Side-chain complementarity at a helical surface of phosphoribosyl-ATP pyrophosphatase

A helical surface that mixes charged and nonpolar residues sets a binder two competing tasks: it must exclude water from the hydrocarbon while leaving nearby charges either solvated or paired. The site considered here, on phosphoribosyl-ATP pyrophosphatase from Methylobacterium radiotolerans, has this character, with lysines and glutamates lying among alanine, valine and isoleucine. All structures and binding effects described below are inferred by computation, and none has been observed experimentally.

The target sequence is: MTAYTLADLAALVASRAGTDPATSYTAKLLSEGPAKAAKKLGEEAVEAAIAAVQGDKTGLRNEAADVLYHLVVLLWAGGVELDAVMAELERRTAQSGIAEKAARRPA

The starting design, a 73-residue minibinder, is: SEEEFYRAAVDRLRELAREASREKSNASLLRYLLGARAAFKEADRRGISFETVLRLQAVAFQLFSDILEAFNQ

Modelled complex:
């Protein structure tokens, strides 16, 4: 028994991407192009923010799950591997401020 | 038209953001976020294109960032 991970979610999304859009919400989202998944991600992000500001823990959990799901769908639609995203996060948290600043583009 | 919807929505969000930046309270921040939600729901109801909604979202998140910056002033 292992905890459900973002990698598990990414594998689920990948497995459903090849299925019939009439029978899979994920396949339907992907069939409509990346703009639809991007729109859903933005909407769920606002819902998560609302729940957080309201102190609604159940709502925040549910909306955060929707954010993660639509983010992973968007990554698939854009051809970006979850592992590449995680590697970038690891790079940022492991680097010193000086090295990290040198790697960033100016704000 | 879609462009008229977009401009009206942006104008409303800018007004709410100005209010939130002045008041600097969780209540005013919530009113702003609820305004953004309402704009997105209305866009869906009107069948506004994904591209235009994405433009609206970009403005909405920039204004959210501006509000939070004002909170830190």
């Amino acid at each position: 028994m292992t905890a459900y991970t973002l990698a598990d979610l990414a594998a689920l999304v990948a497995s459903r991407a090849g299925t019939d859009p009439a029978t899979s919400y994920t396949a339907k989202l992907l069939s409509e192009g990346p703009a639809k998944a991007a729109k859903k991600l933005g909407e769920e992000a606002v819902e998560a923010a609302i729940a957080a500001v309201q102190g609604d823990k159940t709502g925040l959990r549910n909306e955060a799950a929707d954010v993660l799901y639509h983010l992973v769908v968007l990554l698939w639609a854009g051809g970006v591997e979850l592992d590449a995203v995680m590697a970038e996060l690891e790079r940022r948290t492991a680097q010193s401020g000086i090295a990290e600043k040198a790697a960033r583009r100016p704000a | 038209s879609e462009e008229e919807f977009y401009r009206a929505a942006v104008d409303r969000l800018r007004e709410l953001a100005r209010e939130a930046s002045r008041e600097k309270s969780n209540a005013s921040l919530l009113r702003y976020l609820l305004g953004a939600r309402a704009a997105f729901k209305e866009a869906d109801r009107r069948g506004i294109s994904f591209e235009t909604v994405l433009r609206l979202q970009a403005v909405a998140f920039q204004l959210f960032s501006d509000i939070l910056e004002a909170f830190n002033q």

The binder meets the site with its second helix, which bears Leu30, Leu33, Leu34, Arg37, Phe40 and Asp44, and its third, which bears Phe50, Val53, Leu54, Gln57, Phe61 and Phe64. Every replacement is made in the binder. Each mutant is built from and compared with the template, meaning the best design so far, initially the starting sequence.

Combining Leu29→Asp, Leu30→Arg and Leu34→Glu makes predicted binding much weaker. In the template, these second-helix leucines cover the target's Ile50, Val53 and Gln54, with Leu29 only grazing the valine. The mutant cannot be placed reliably on the target, plausibly because charged groups are costly to bury against this largely nonpolar patch.

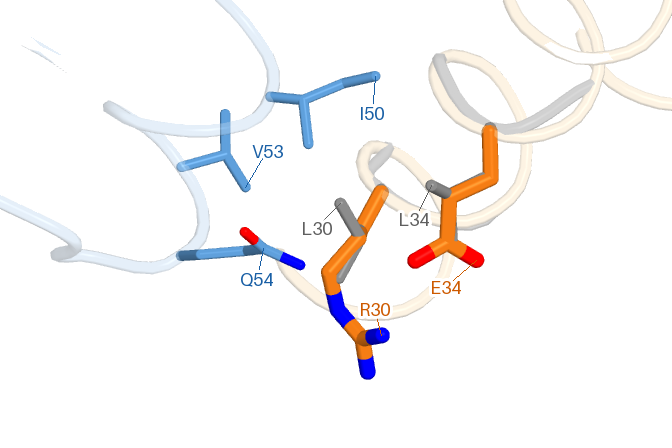
Leu30→Arg and Leu34→Glu are overlaid on the template's pose near target Ile50, Val53 and Gln54, with old side chains gray, new ones orange and target residues blue. These views use one predicted model apiece and draw its polar contacts as dashes; the text follows the consensus of the predictions, so the two can differ.

The binder bearing Leu33→Ile, Phe40→Arg and Asp44→His is expected to stick far less well than the template. Originally Leu33 rests on target Ala49 and Ile50, Phe40 lies over target Glu43 and Val46, and Asp44 forms a salt bridge with target Lys39. No dependable pose emerges, so the loss of an aromatic ring, the loss of a negative charge and the altered branching cannot be separated.

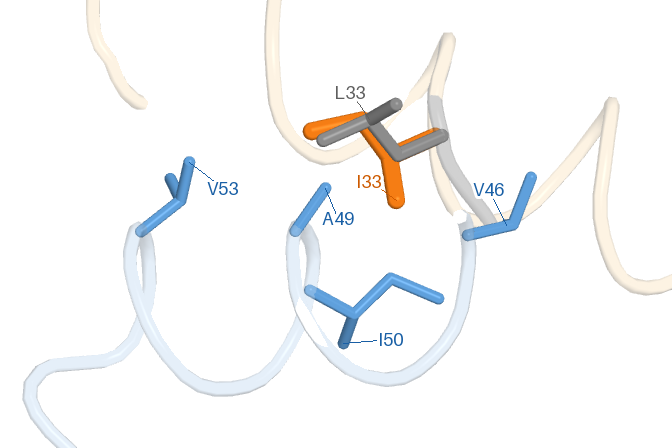
Leu33→Ile is overlaid on the template's pose beside target Val46, Ala49, Ile50 and Val53.

The Leu33→Trp, Gln57→Tyr mutant shows much poorer computed binding. On the third helix, Gln57 normally hydrogen-bonds to the backbone of target Lys39 and lies against target Gly42. The mutant's placement is uncertain, but large rings may fit badly where the helices approach so closely, both here and beside target Ala49.

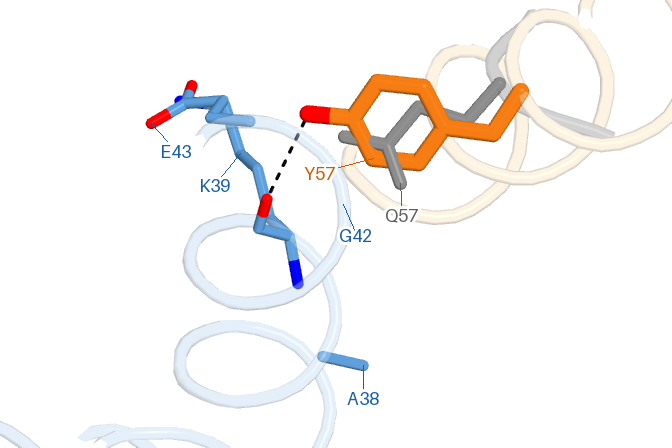
Gln57→Tyr is shown with target Ala38, Lys39, Gly42 and Glu43.

Against the template, the Leu33→Met, Arg37→Lys, Val53→Gln mutant loses on predicted affinity. The template's Arg37 pairs with target Glu47 and leans on target Ile50, while the binder's Val53 touches target Lys39. Again the pose is unresolved. Lysine preserves the charge but lacks arginine's broad hydrogen-bonding group, although any of the three replacements could be responsible.

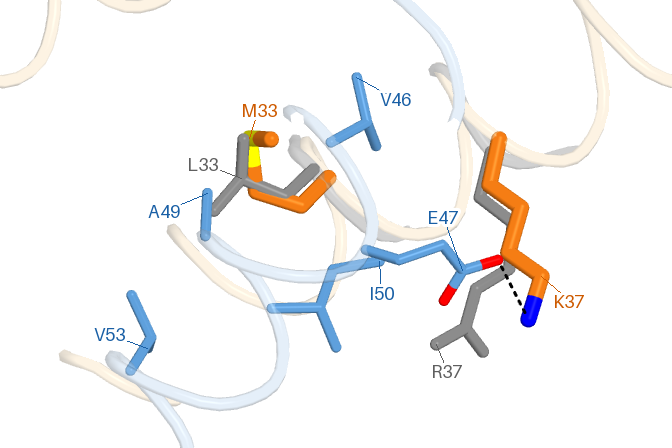
Leu33→Met and Arg37→Lys are shown near target Glu47, Ala49 and Ile50.

The Asn26→Lys, Ala36→Val mutant gains a great deal of modelled affinity. On the second helix, Asn26 hardly reaches target Val53, whereas lysine lies against it and hydrogen-bonds to its backbone. Ala36 has no persistent partner, whereas valine reaches target Val46. Both larger side chains appear to fill unused space, though their shares of the gain are unknown. This mutant becomes the template.

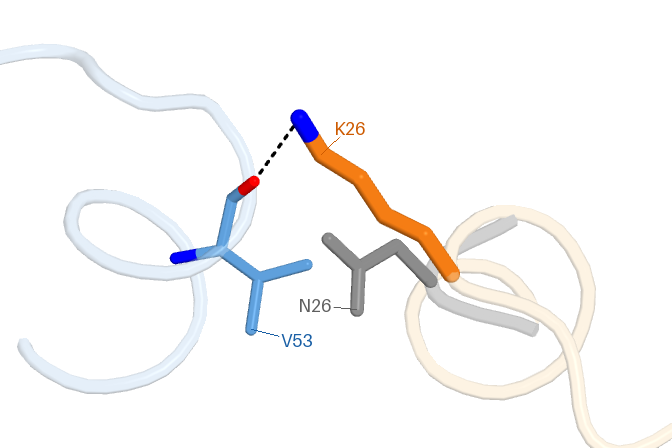
Asn26→Lys is shown beside target Val53.

With Arg37→Gly, Phe50→Tyr and Phe64→Leu, the binder is predicted to bind far less strongly than the template. Tyr50 keeps the ring's contacts with target Ala35, Lys36 and Lys39 and adds hydrogen bonds to target Glu32 and Lys36. However, Gly37 gives up the salt bridge to target Glu47, and Leu64 no longer reaches target Ala49. These losses, perhaps with glycine's loosening of the helix, seem to outweigh the new bonds.

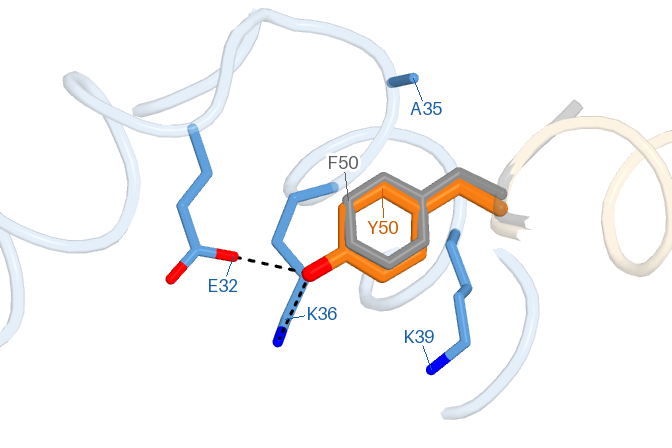
Phe50→Tyr is shown with target Glu32, Ala35, Lys36 and Lys39.

Introducing Ser1→Gly, Phe50→Asp and Gln62→Arg makes predicted binding stronger. Binder positions 1 and 62 make no lasting contact with the target before or after. Asp50, on the third helix, retains the phenylalanine's neighbours and adds salt bridges to target Lys36 and Lys39. Charge complementarity is the likeliest explanation, though it is not tested alone. All three replacements pass into the template.

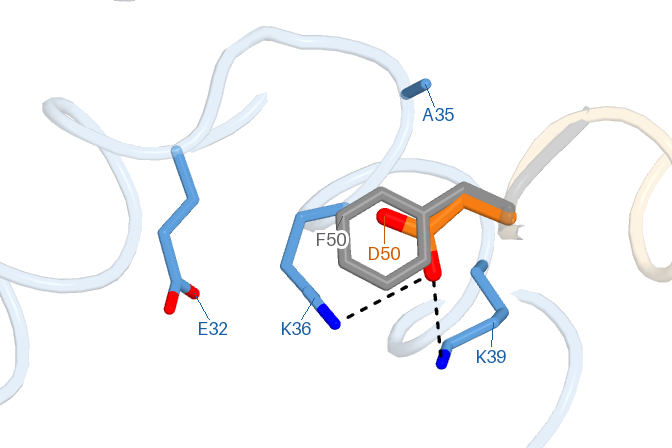
Phe50→Asp is shown with target Glu32, Ala35, Lys36 and Lys39.

The binder carrying Arg37→Tyr, Phe40→Trp and Asp50→Asn is expected to hold the target much less well than the template. Tyr37 still touches target Glu47 and Ile50, and Asn50 hydrogen-bonds to target Lys39, but neither can form a salt bridge. Trp40 extends to target Gly42, while the binder's Phe64 leaves target Ala49. The wider aromatic contact apparently does not repay these losses.

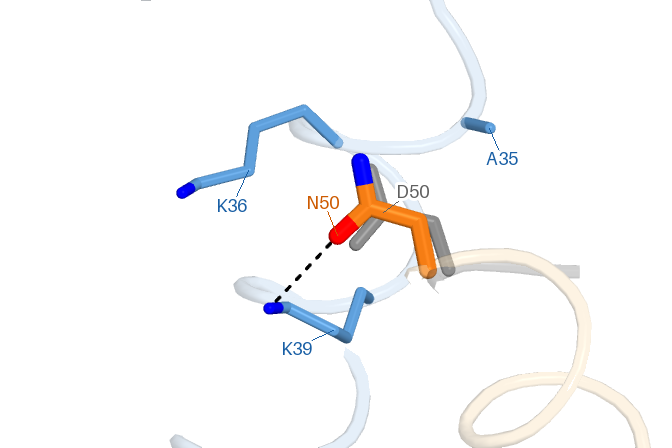
Asp50→Asn is shown beside target Ala35, Lys36 and Lys39.

The Leu30→Lys, Leu33→Ile, Phe40→Val mutant shows markedly poorer modelled binding. Each position surrenders a nonpolar partner on the target: Lys30 loses Val53, Ile33 loses Ala49 and Val40 loses Val46. Isoleucine and valine remain hydrophobic, which suggests that shape and reach matter as well as polarity.

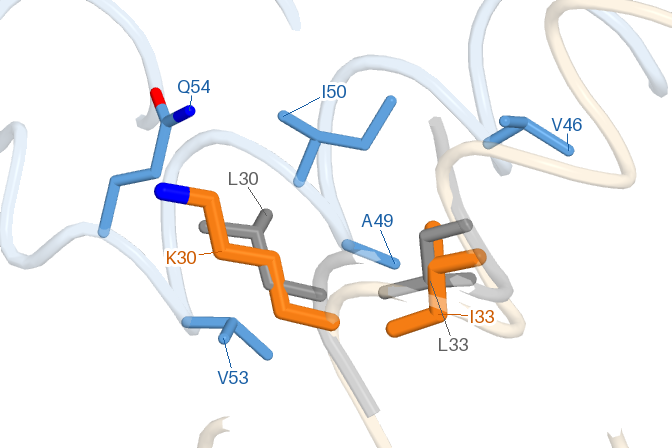
Leu33→Ile and Leu30→Lys are shown near target Ala49, Ile50, Val53 and Gln54.

Compared with the template, the Arg37→Glu, Asp50→Ser mutant loses heavily on computed affinity. Glu37 sets a negative charge beside target Glu47, probably turning attraction into repulsion, and Ser50 forms no salt bridge with the target's lysines. The binder's Phe61 and Phe64 also part from target Ala45 and Ala49, hinting that the third helix shifts.

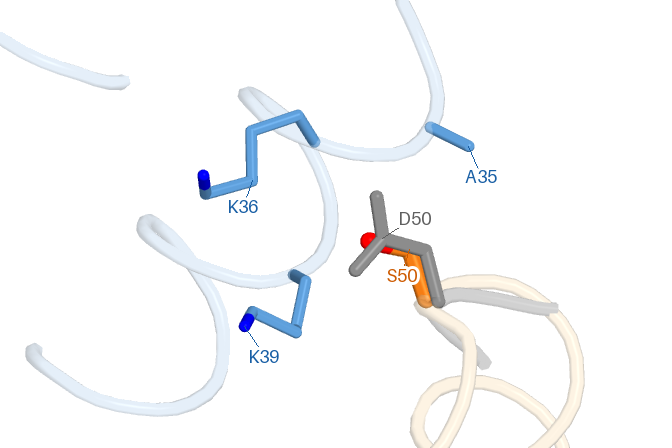
Asp50→Ser is shown with target Ala35, Lys36 and Lys39.

The Val36→Ala, Asp50→Thr, Asn72→Ala mutant gives up predicted affinity. Ala36 falls short of target Val46, and Thr50 keeps the aspartate's neighbours without its ionic pairing. Binder position 72 stays clear of the target. A new contact between the binder's Leu33 and target Val53 seems insufficient compensation.

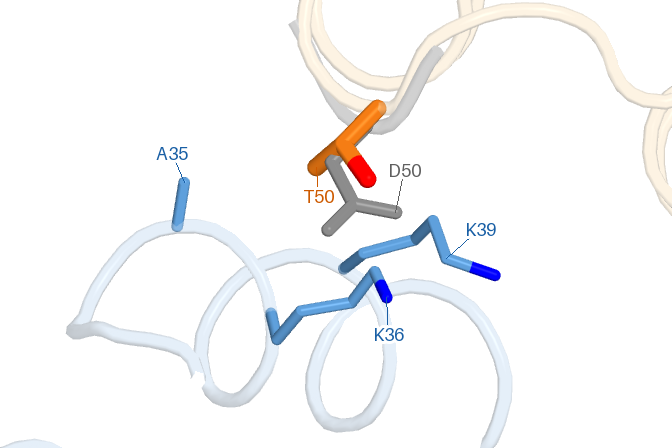
Asp50→Thr is shown with target Ala35, Lys36 and Lys39.

When Arg37→Ile accompanies Leu68→Ile, the binder is computed to bind less strongly than the template. Ile37 contacts target Val46, Glu47 and Ile50 but forfeits the salt bridge, and the binder's Phe61 loses target Ala45. Because binder position 68 has no regular target contact in either form, this comparison suggests that hydrophobic packing cannot fully substitute for the arginine.

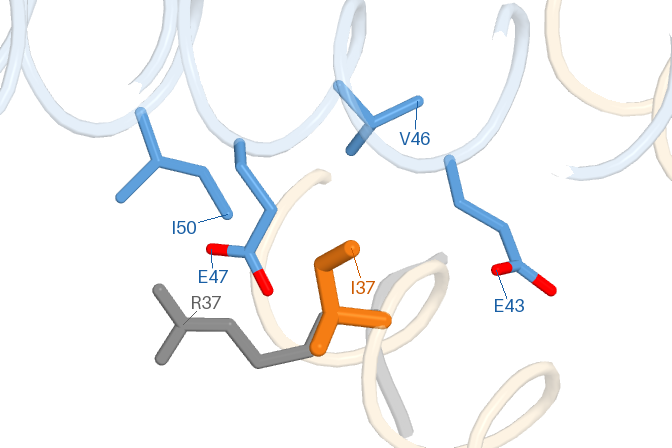
Arg37→Ile is shown among target Glu43, Val46, Glu47 and Ile50.

Together, Gly1→Asp and Thr52→Val make little difference to predicted binding. Neither the binder's amino-terminal residue nor this third-helix position engages the target before or after, which is consistent with their tolerance. The template is retained.

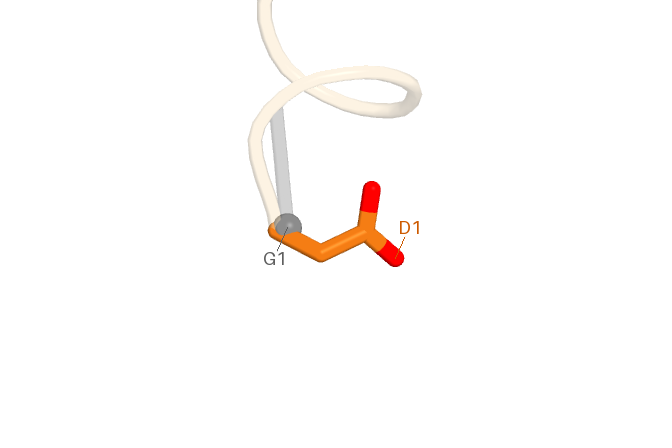
Gly1→Asp is shown, with no target residue near enough to be drawn.

The binder bearing Leu33→Phe and Phe40→Gln is expected to stick less well than the template. Phe33 preserves contact with target Ala49 and Ile50, but Gln40 touches only target Glu43, leaving target Val46 less covered. The binder's Gln57 gains packing against target Lys39, while its Phe61 and Phe64 lose target Gly42 and Ala49. Both the missing ring at 40 and the extra bulk at 33 may contribute.

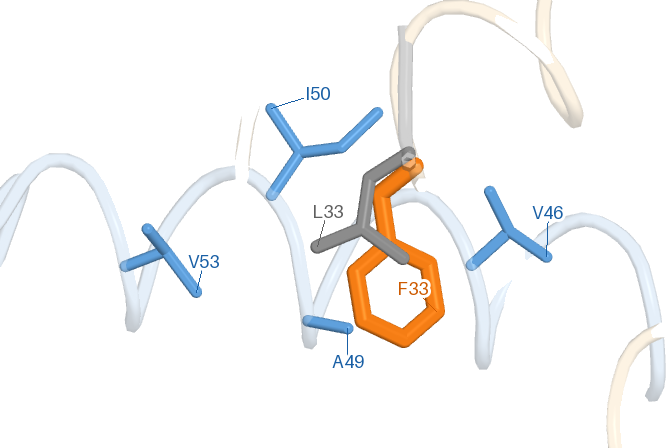
Leu33→Phe is shown near target Val46, Ala49, Ile50 and Val53.

The Leu33→Phe, Asp44→Tyr mutant shows far poorer predicted binding. Tyr44 disengages from the target, removing an unfavourable approach to its Glu43 but also the salt bridge to its Lys39. Phe33 keeps the leucine's partners, yet the binder's Phe61 loses target Val46 and Phe64 again loses target Ala49. The recurrence suggests that a ring at 33 may crowd Phe64.

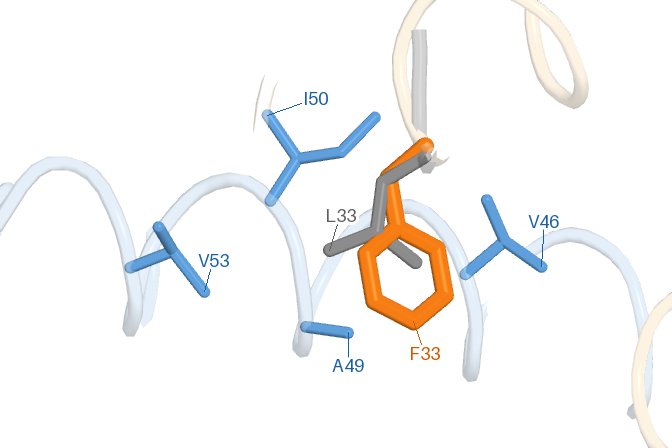
Leu33→Phe is shown beside target Val46, Ala49, Ile50 and Val53.

Against the template, the Lys26→Glu, Arg37→Glu, Asp50→Gly mutant falls far behind on modelled affinity. Glu26 still rests on target Val53, but Glu37 confronts the like charge of target Glu47, and Gly50 only brushes target Lys39. The binder's Phe61 and Phe64 lose target Ala45 and Ala49. The resemblance to the Arg37→Glu, Asp50→Ser mutant points towards those two positions and says little about position 26.

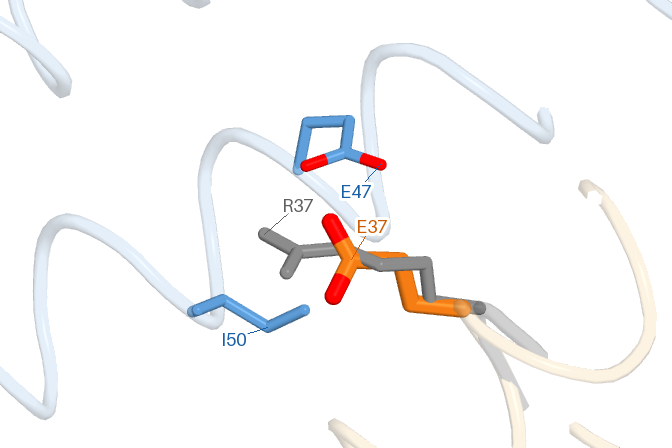
Arg37→Glu is shown with target Glu47 and Ile50.

The Leu30→His, Gln57→Lys, Phe61→Tyr mutant loses much of its predicted affinity. In the template, Phe61 lies over target Gly42, Ala45 and Val46, which offer no side-chain partner for a hydroxyl. Lysine at 57 would bring a positive charge near target Lys39, and histidine at 30 would put a polar ring against target Val53. These explanations are tentative, since no trustworthy pose is obtained.

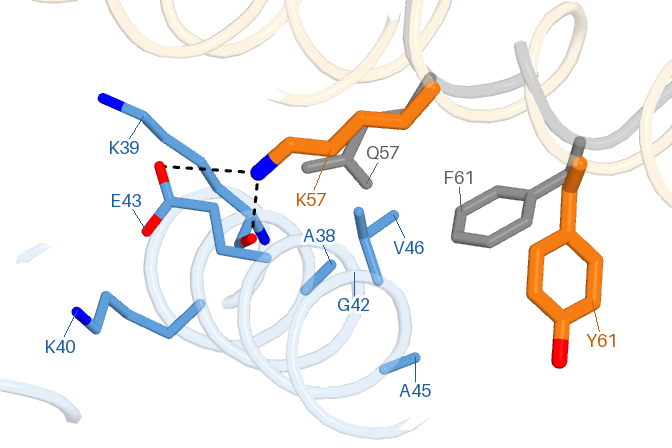
Gln57→Lys and Phe61→Tyr are shown near target Lys39, Gly42, Ala45 and Val46.

With Leu30→Glu, Arg37→Leu and Phe61→Pro, the binder is predicted to bind much less strongly than the template. Glu30 and Leu37 keep their neighbours, but the former brings charge to target Val53 and the latter cannot pair with target Glu47. Pro61 loses the ring's contacts and may distort the third helix, where Phe64 also withdraws from target Ala49.

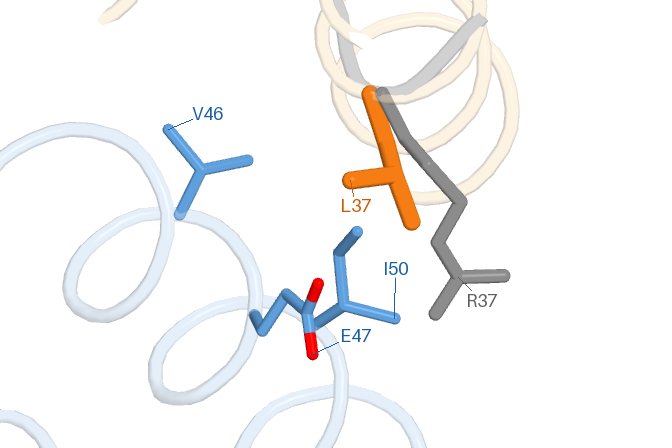
Arg37→Leu is shown with target Val46, Glu47 and Ile50.

The best design overall carries Ser1→Gly, Asn26→Lys, Ala36→Val, Phe50→Asp and Gln62→Arg. Its interface is modelled with confidence, and its predicted binding is far better than that of the starting design. In this model, the binder's Lys26 still lies against target Val53, although the backbone hydrogen bond does not persist.

Its sequence is: GEEEFYRAAVDRLRELAREASREKSKASLLRYLLGVRAAFKEADRRGISDETVLRLQAVAFRLFSDILEAFNQ

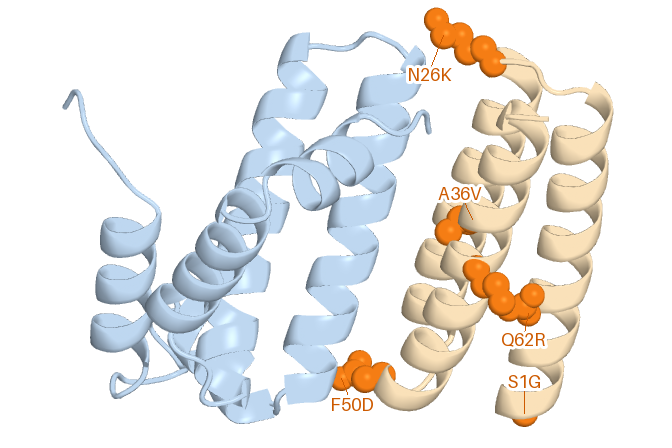
The final complex is shown with the target pale blue, the binder pale orange and side chains that differ from the start as orange spheres.

The predictions favour a binder that follows the target's distribution of charge. They support aspartate at binder position 50 against target Lys36 and Lys39, aspartate at 44 also against target Lys39, and arginine at 37 against target Glu47. Over the nonpolar surface formed by target Ala45, Val46, Ala49, Ile50 and Val53, they favour leucines at binder positions 30, 33 and 34, valine at 36 and phenylalanines at 40, 61 and 64, with lysine at 26 extending the edge and glutamine at 57 bonding to the target backbone. They disfavour neutralising or reversing the paired charges, putting polar groups in place of the leucines, changing the shape of residue 33, shrinking the aromatic residues and introducing glycine or proline into the contacting helices. Since every mutant combines replacements, these preferences are firmer as a pattern than at any single position.